Substitutions in a minibinder against a Kitasatospora phosalacinea recombinase domain

A tryptophan on a target helix is the landmark of this site, which also takes in leucines, arginines and a cluster of aspartates. The target is a resolvase/invertase-type recombinase catalytic domain-containing protein from Kitasatospora phosalacinea, and the binder is a helical protein of 67 residues. All structures and binding outcomes here are predictions, with no experimental affinity data behind them.

Target sequence: MTDDFQPATGKTPPPAARAAVAYLDADLDVTSADLALRWCRLRASAEGWTLTRVITDPDPVHTADAEREGWREVVRLAASGALAGVITVNRSTLARCATDWDRVVAELAAHGTRLTTVRAHDLPVPAPGSL

Starting binder: PPLSPEERDLLRRIIDDADEIAEESEDNREFIEEFLAILRAMRHFPSDEFAAALRLVYRQIVDFLSD

This is the structural model for those sequences.
Amino acid sequence: MTDDFQPATGKTPPPAARAAVAYLDADLDVTSADLALRWCRLRASAEGWTLTRVITDPDPVHTADAEREGWREVVRLAASGALAGVITVNRSTLARCATDWDRVVAELAAHGTRLTTVRAHDLPVPAPGSL
Amino acid sequence: PPLSPEERDLLRRIIDDADEIAEESEDNREFIEEFLAILRAMRHFPSDEFAAALRLVYRQIVDFLSD
Repeated sequence: MTDDFQPATGKTPPPAARAAVAYLDADLDVTSADLALRWCRLRASAEGWTLTRVITDPDPVHTADAEREGWREVVRLAASGALAGVITVNRSTLARCATDWDRVVAELAAHGTRLTTVRAHDLPVPAPGSL
Repeated sequence: PPLSPEERDLLRRIIDDADEIAEESEDNREFIEEFLAILRAMRHFPSDEFAAALRLVYRQIVDFLSD
């Protein structure tokens, strides 16, 4: 009956390394932002991560590094050992090309943090014969 | 909000050219396959959510395939 979003209030000590953040474009309209967050939650669940924060920057792929304050916070969290993962909707949030994406992946991996994107197989699929 | 005419034209071009785009590289193939899978998963959702899903995905296409 109650939609008691039952967060596990009694977390075990080891899951601290399983924390993740969602990184989103702040310029998304409300519907797109809501959908993006729902997709990121699905990805976090598939990875076995707890999504602890949503961090944003306006149009990050076209914003200079010094102005991407949200991304700098993501890197700081990763460098402190606080993050198992970072989730964004797609590569174009952070990178214009595959080489730039690989560079960003490697930057986080140097801190033990995995960068990933939403996957189509995470999304709800209509049951056969329904819809 | 419903898709704009520009957004509909972009979607149509991507679908029409999907095989050609996918053949250009392994990254393009993975991207096109993921794009189409997302659209198939979302096409039964309310139209505003489908439009939002398209907007989230086509930004990657525009950036990836620009020029």

In the starting model, binder helices 2 and 3 surround target W39 with I38, M42, A53 and L56. Substitutions always refer to the binder. Each mutant is made from and compared with the incumbent, the best design up to that point, which is initially the starting binder.

1. V57I, D63N and F64L, all in helix 3, are together predicted to strengthen binding greatly. D63 only grazes the target, whereas N63 packs against target V61 and S92 and hydrogen-bonds to the S92 backbone. L64 settles onto target S92 and R96, replacing a marginal phenylalanine contact, while I57 makes no lasting contact. Binder R59 gains a salt bridge to target D27, and binder Q60 a hydrogen bond to the target T93 backbone. A neutral amide and a smaller hydrophobe may let the helix seat more closely, though their contributions cannot be separated. This mutant becomes the incumbent.

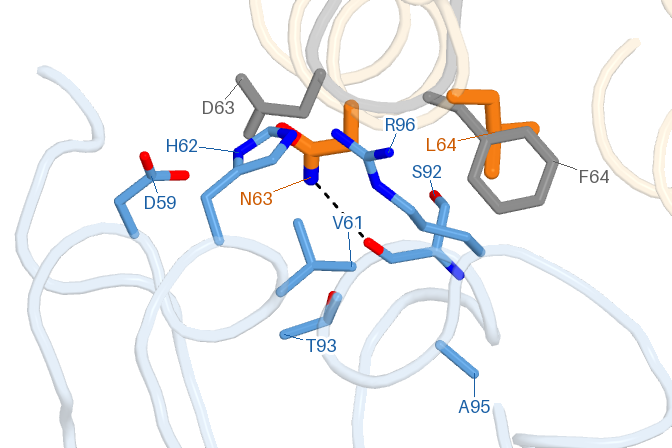
D63N and F64L near target V61, S92 and R96, with the old binder laid onto the new pose (old side chains gray, new ones orange, target residues blue). Only one of the repeated predictions is pictured each time, with dashes for its possible hydrogen bonds; the text follows the consensus of the predictions, so the two can differ.

2. F45L is predicted to leave binding essentially unchanged. In the loop between helices 2 and 3, F45 rests on target P124 and P126, while leucine only brushes P124. Binder D67 gains a salt bridge to target R96. The ring's packing on the prolines appears dispensable, but the incumbent stays.

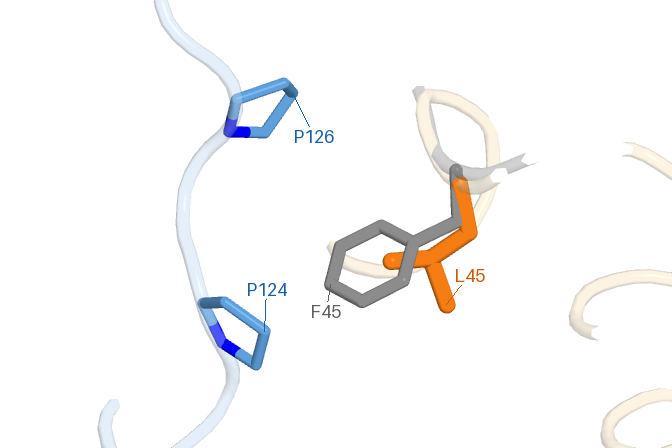
F45L beside target P124 and P126.

3. The mutant combining A37Y, L56A and N63H underperforms severely in silico, with no reliable binding pose. In the incumbent, L56 packs against target L28, A36 and W39, and alanine is probably too short to fill that space. The mutant also replaces the hydrogen-bonding N63 and puts a bulky ring where A37 skirts target A120, so the cause is unresolved.

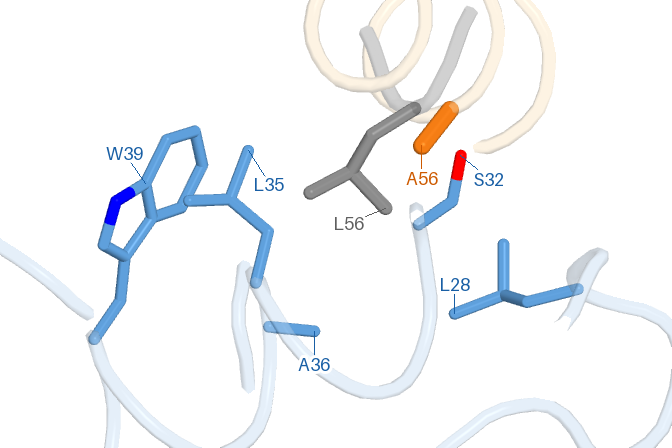
L56A laid onto the earlier design's pose, among target L28, S32, L35, A36 and W39.

4. N28E, F31W and R59F are jointly predicted to weaken binding. W31 spreads farther than F31, leaving target N90 but reaching R96, C97, A98 and W101. E28 makes glancing contacts where N28 had no stable ones. F59 lies against target D25 and D27 but cannot reproduce the arginine's salt bridges to them and to D59. That lost charge pairing plausibly outweighs the added packing.

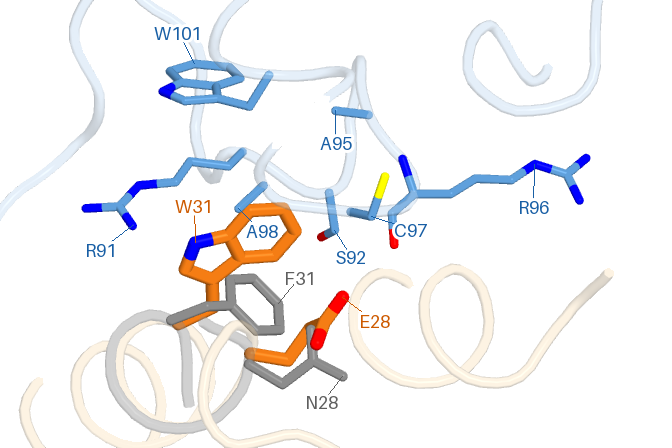
F31W and N28E near target R91, R96, A98 and W101.

5. F31I alone is predicted to stabilize the complex substantially. Like the phenylalanine, this helix 2 isoleucine packs on target N90 and R91, but it gives up S92. Binder N28 now hydrogen-bonds to target R91, and binder L56 exchanges target L28 for S32 and V89. A compact aliphatic side chain seems to let both helices settle better than a ring does. F31I is carried into the new incumbent.

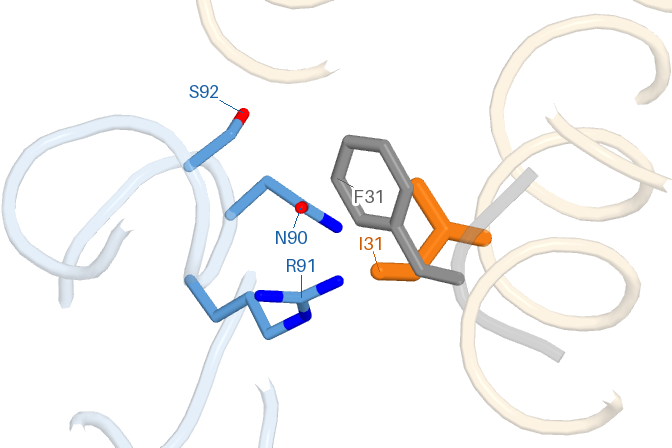
F31I beside target N90, R91 and S92.

6. With E34D, E49T and S66A, binding is predicted to weaken sharply, and no dependable pose emerges. E34 normally lies along target R119 and hydrogen-bonds to the A120 backbone, which a shorter aspartate may not reach. Threonine cannot replace the salt bridge from E49 to target R38, while S66 has only a faint contact with target H62. The first two substitutions are the likelier causes.

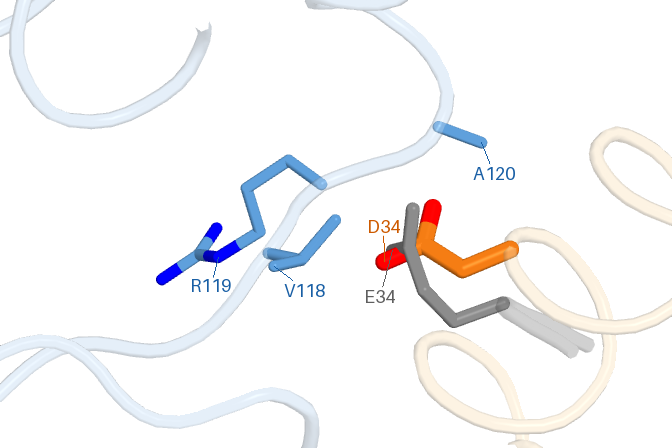
E34D near target V118, R119 and A120.

7. A mutant carrying N28K, F45L and S66A underperforms the incumbent in silico. K28 loses the hydrogen bond to target R91, L45 leaves target P124, and A66 remains peripheral. Binder D27 and Q60 also lose contacts. Since F45L was neutral in an earlier background, suspicion falls on the lysine, a positive charge placed near target arginines.

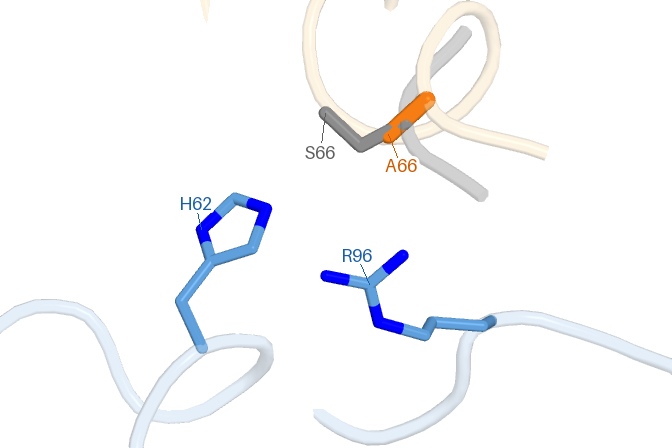
S66A near target H62 and R96.

8. N28K, E34D and H44G together are predicted to destabilize the complex. K28 abandons target R91 and sits against the like-charged R96. D34 trades target R119 and A120 for a salt bridge to R91, and G44 keeps little of the histidine's contact with target P126. Binder I38 and A41 lift off target L123, suggesting that helix 2 shifts. Because E34D retains a pose here and S66A does in mutant 7, E49T becomes the main suspect in mutant 6, though it is not isolated.

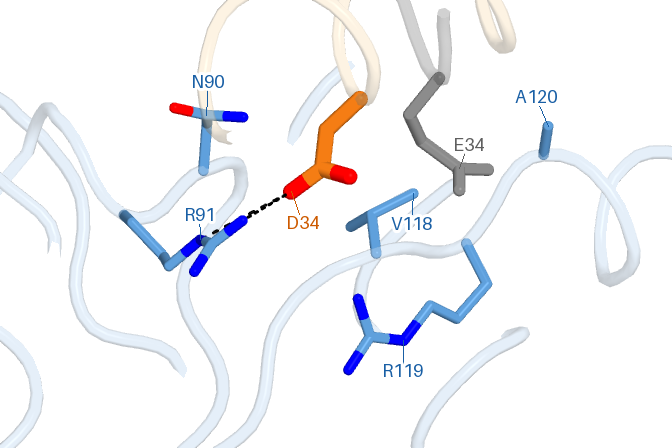
E34D near target R91, R119 and A120.

9. D67N makes no appreciable difference in silico. The backbone of the C-terminal aspartate hydrogen-bonds to target R96, whereas the asparagine only just meets that residue. Neither this bond nor the side-chain charge seems to matter much, and the incumbent is kept.

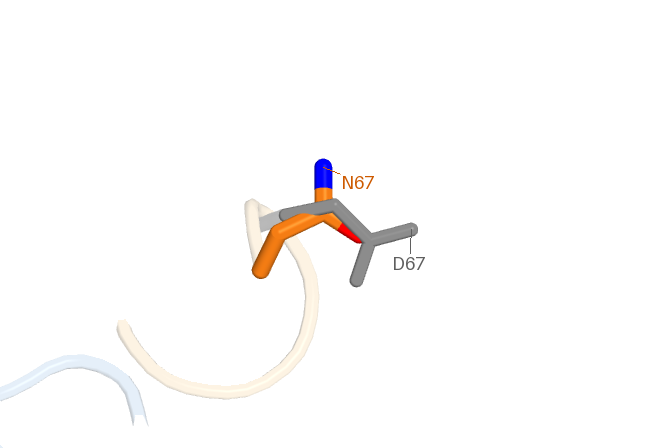
D67N, with no target residue close enough to be drawn.

10. Combining I38S, F45Y and A52E is predicted to weaken binding drastically, leaving no credible pose. Serine removes the hydrophobic bulk that I38 sets against target W39, A120 and L123. Glutamate introduces size and charge where A52 lies close to target T31 and S32. Either could be disruptive, while adding a hydroxyl to the ring on target P124 seems milder.

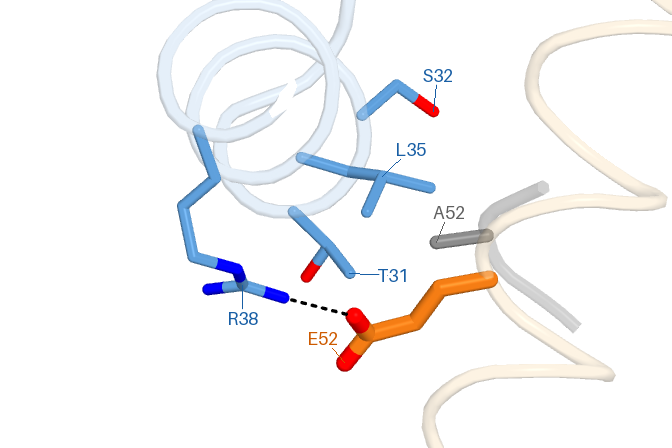
A52E near target T31, S32, L35 and R38.

11. D27E, A52L and L64P as a set underperform by a wide margin in silico. E27 keeps the aspartate's contact with target A98. L52 still meets target T31 but loses the backbone hydrogen bond to S32, and P64 largely withdraws from target S92. Binder L56 repacks, and binder M42 leaves target L35. Proline may distort the end of helix 3, and leucine may crowd a spot suited to alanine.

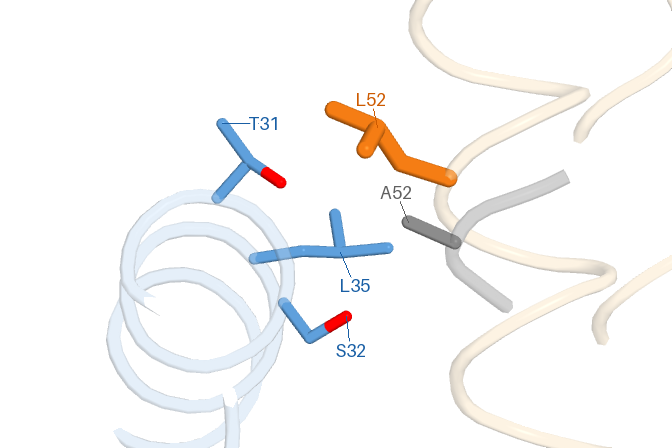
A52L beside target T31, S32 and L35.

12. R55E by itself is predicted to destabilize the complex severely, and the binder can no longer be placed with confidence. R55, in helix 3, forms a salt bridge with target D29. Reversing its charge presumably turns attraction into repulsion beside an already acidic loop.

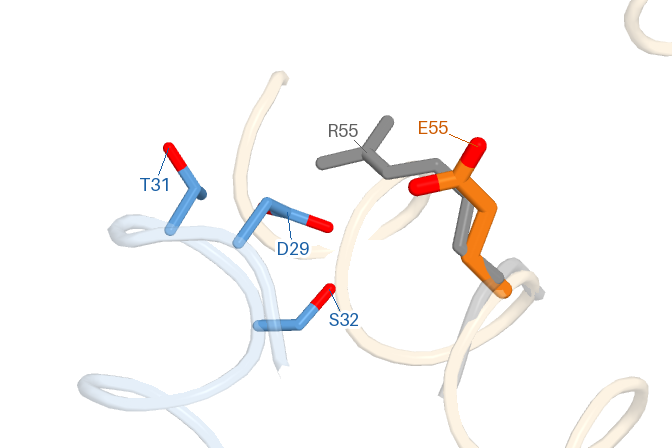
R55E laid onto the earlier design's pose, near target D29, T31 and S32.

13. L56M is predicted to weaken binding markedly. Methionine retains the leucine's contacts with target S32, A36, W39 and V89 and adds L28. Binder Q60 gains a hydrogen bond to target N90 but leaves V89, and binder N28 loses its bond to target R91. These contacts do not explain so large a decline. Branched leucine may simply fit better than a long, flexible chain.

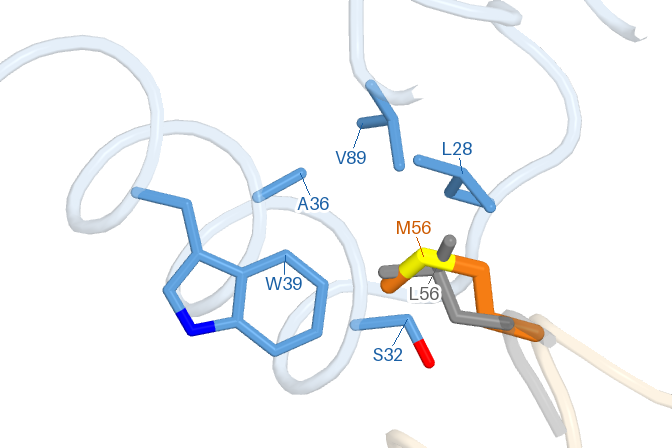
L56M among target L28, S32, A36, W39 and V89.

14. V62S performs on a par with the incumbent in silico and is not adopted. Neither side chain at this helix 3 position makes sustained contact with the target, which probably explains the tolerance.

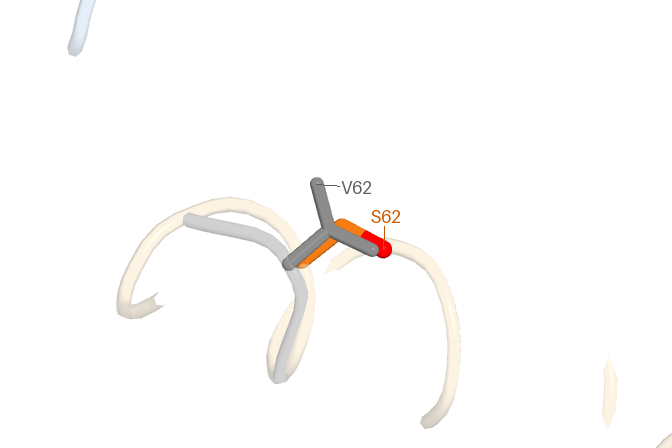
V62S, with no target residue near enough to be shown.

15. For R59S, the predicted weakening of binding is large, and no trustworthy pose remains. The arginine bridges target D25, D27 and D59, and serine has neither the reach nor the charge to do so. This single substitution supports the inference from mutant 4 that the acidic cluster needs a positive partner.

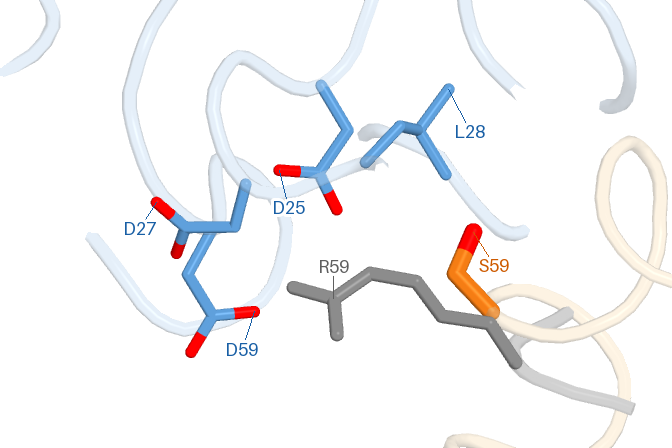
R59S laid onto the earlier design's pose, near target D25, D27, L28 and D59.

16. N28Q underperforms in silico. The longer amide hydrogen-bonds to the backbone of target R96 instead of to R91, which forms a salt bridge with binder E30. Binder I38 loses target L123, and binder Q60 loses target V89. The extra methylene appears to redirect the bond and disturb packing farther along the interface.

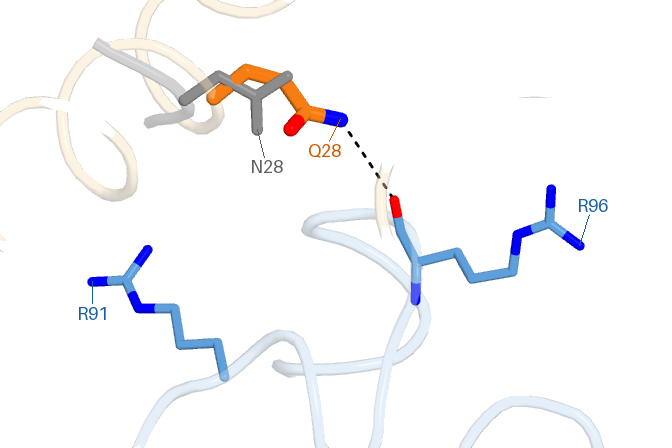
N28Q near target R91 and R96.

17. E34W, A37F and I38M, clustered on helix 2, are predicted to destabilize the complex heavily, yielding no convincing pose. They replace the glutamate that bonds to the target A120 backbone, the alanine beside it, and the isoleucine packed on target W39 and L123. Crowding by the new rings is plausible, but no substitution can be singled out.

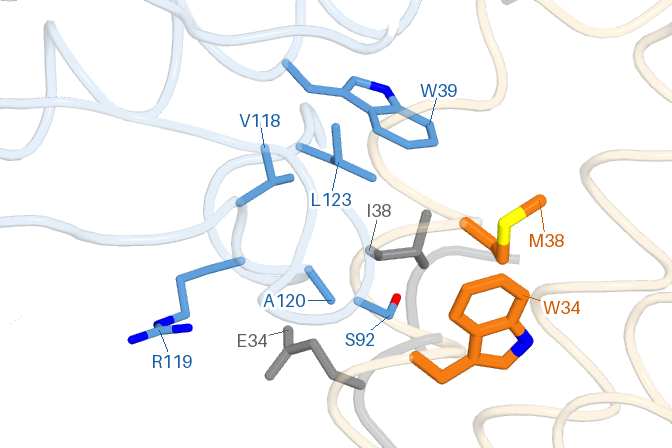
E34W and I38M laid onto the earlier design's pose, near target W39, R119, A120 and L123.

The best design overall is mutant 5, carrying F31I, V57I, D63N and F64L. It far outperforms the starting binder in silico, and its interface is modelled with confidence.

Final binder: PPLSPEERDLLRRIIDDADEIAEESEDNREIIEEFLAILRAMRHFPSDEFAAALRLIYRQIVNLLSD

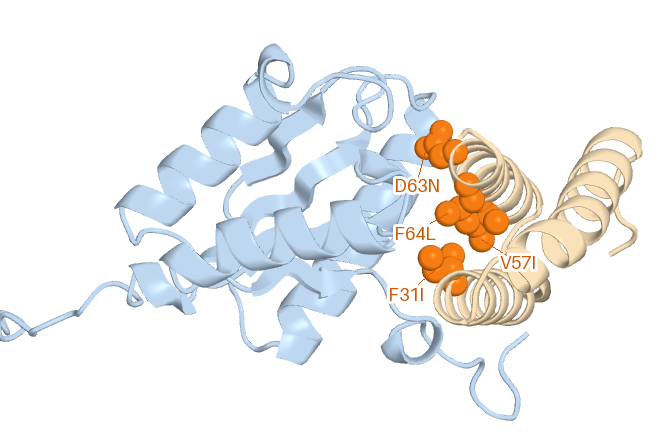
The whole final complex, with the target pale blue, the binder pale orange and side chains that differ from the start as orange spheres.

For this target, the predictions favor a closely fitted hydrophobic center flanked by complementary charges. Binder I38, M42, A53 and L56 cover target W39, with leucine clearly preferred to methionine at 56. Arginine is favored at binder position 55, facing target D29, and at 59, facing target D25, D27 and D59. Near target N90 and R91, the binder does better with isoleucine than phenylalanine at 31, and with asparagine than glutamine at 28.

On evidence from combined substitutions only, the predictions also favor binder N63 and L64 against target S92, E34 along target R119 and A120, E49 opposite target R38, and small residues at binder positions 37 and 52. Binder positions 45, 62 and 67 tolerate the single changes tested. The models argue against removing either arginine's positive charge and, less directly, against lysine at 28, a small polar residue at 38 or proline at 64. Extra contact from a larger side chain is no guarantee of better predicted binding.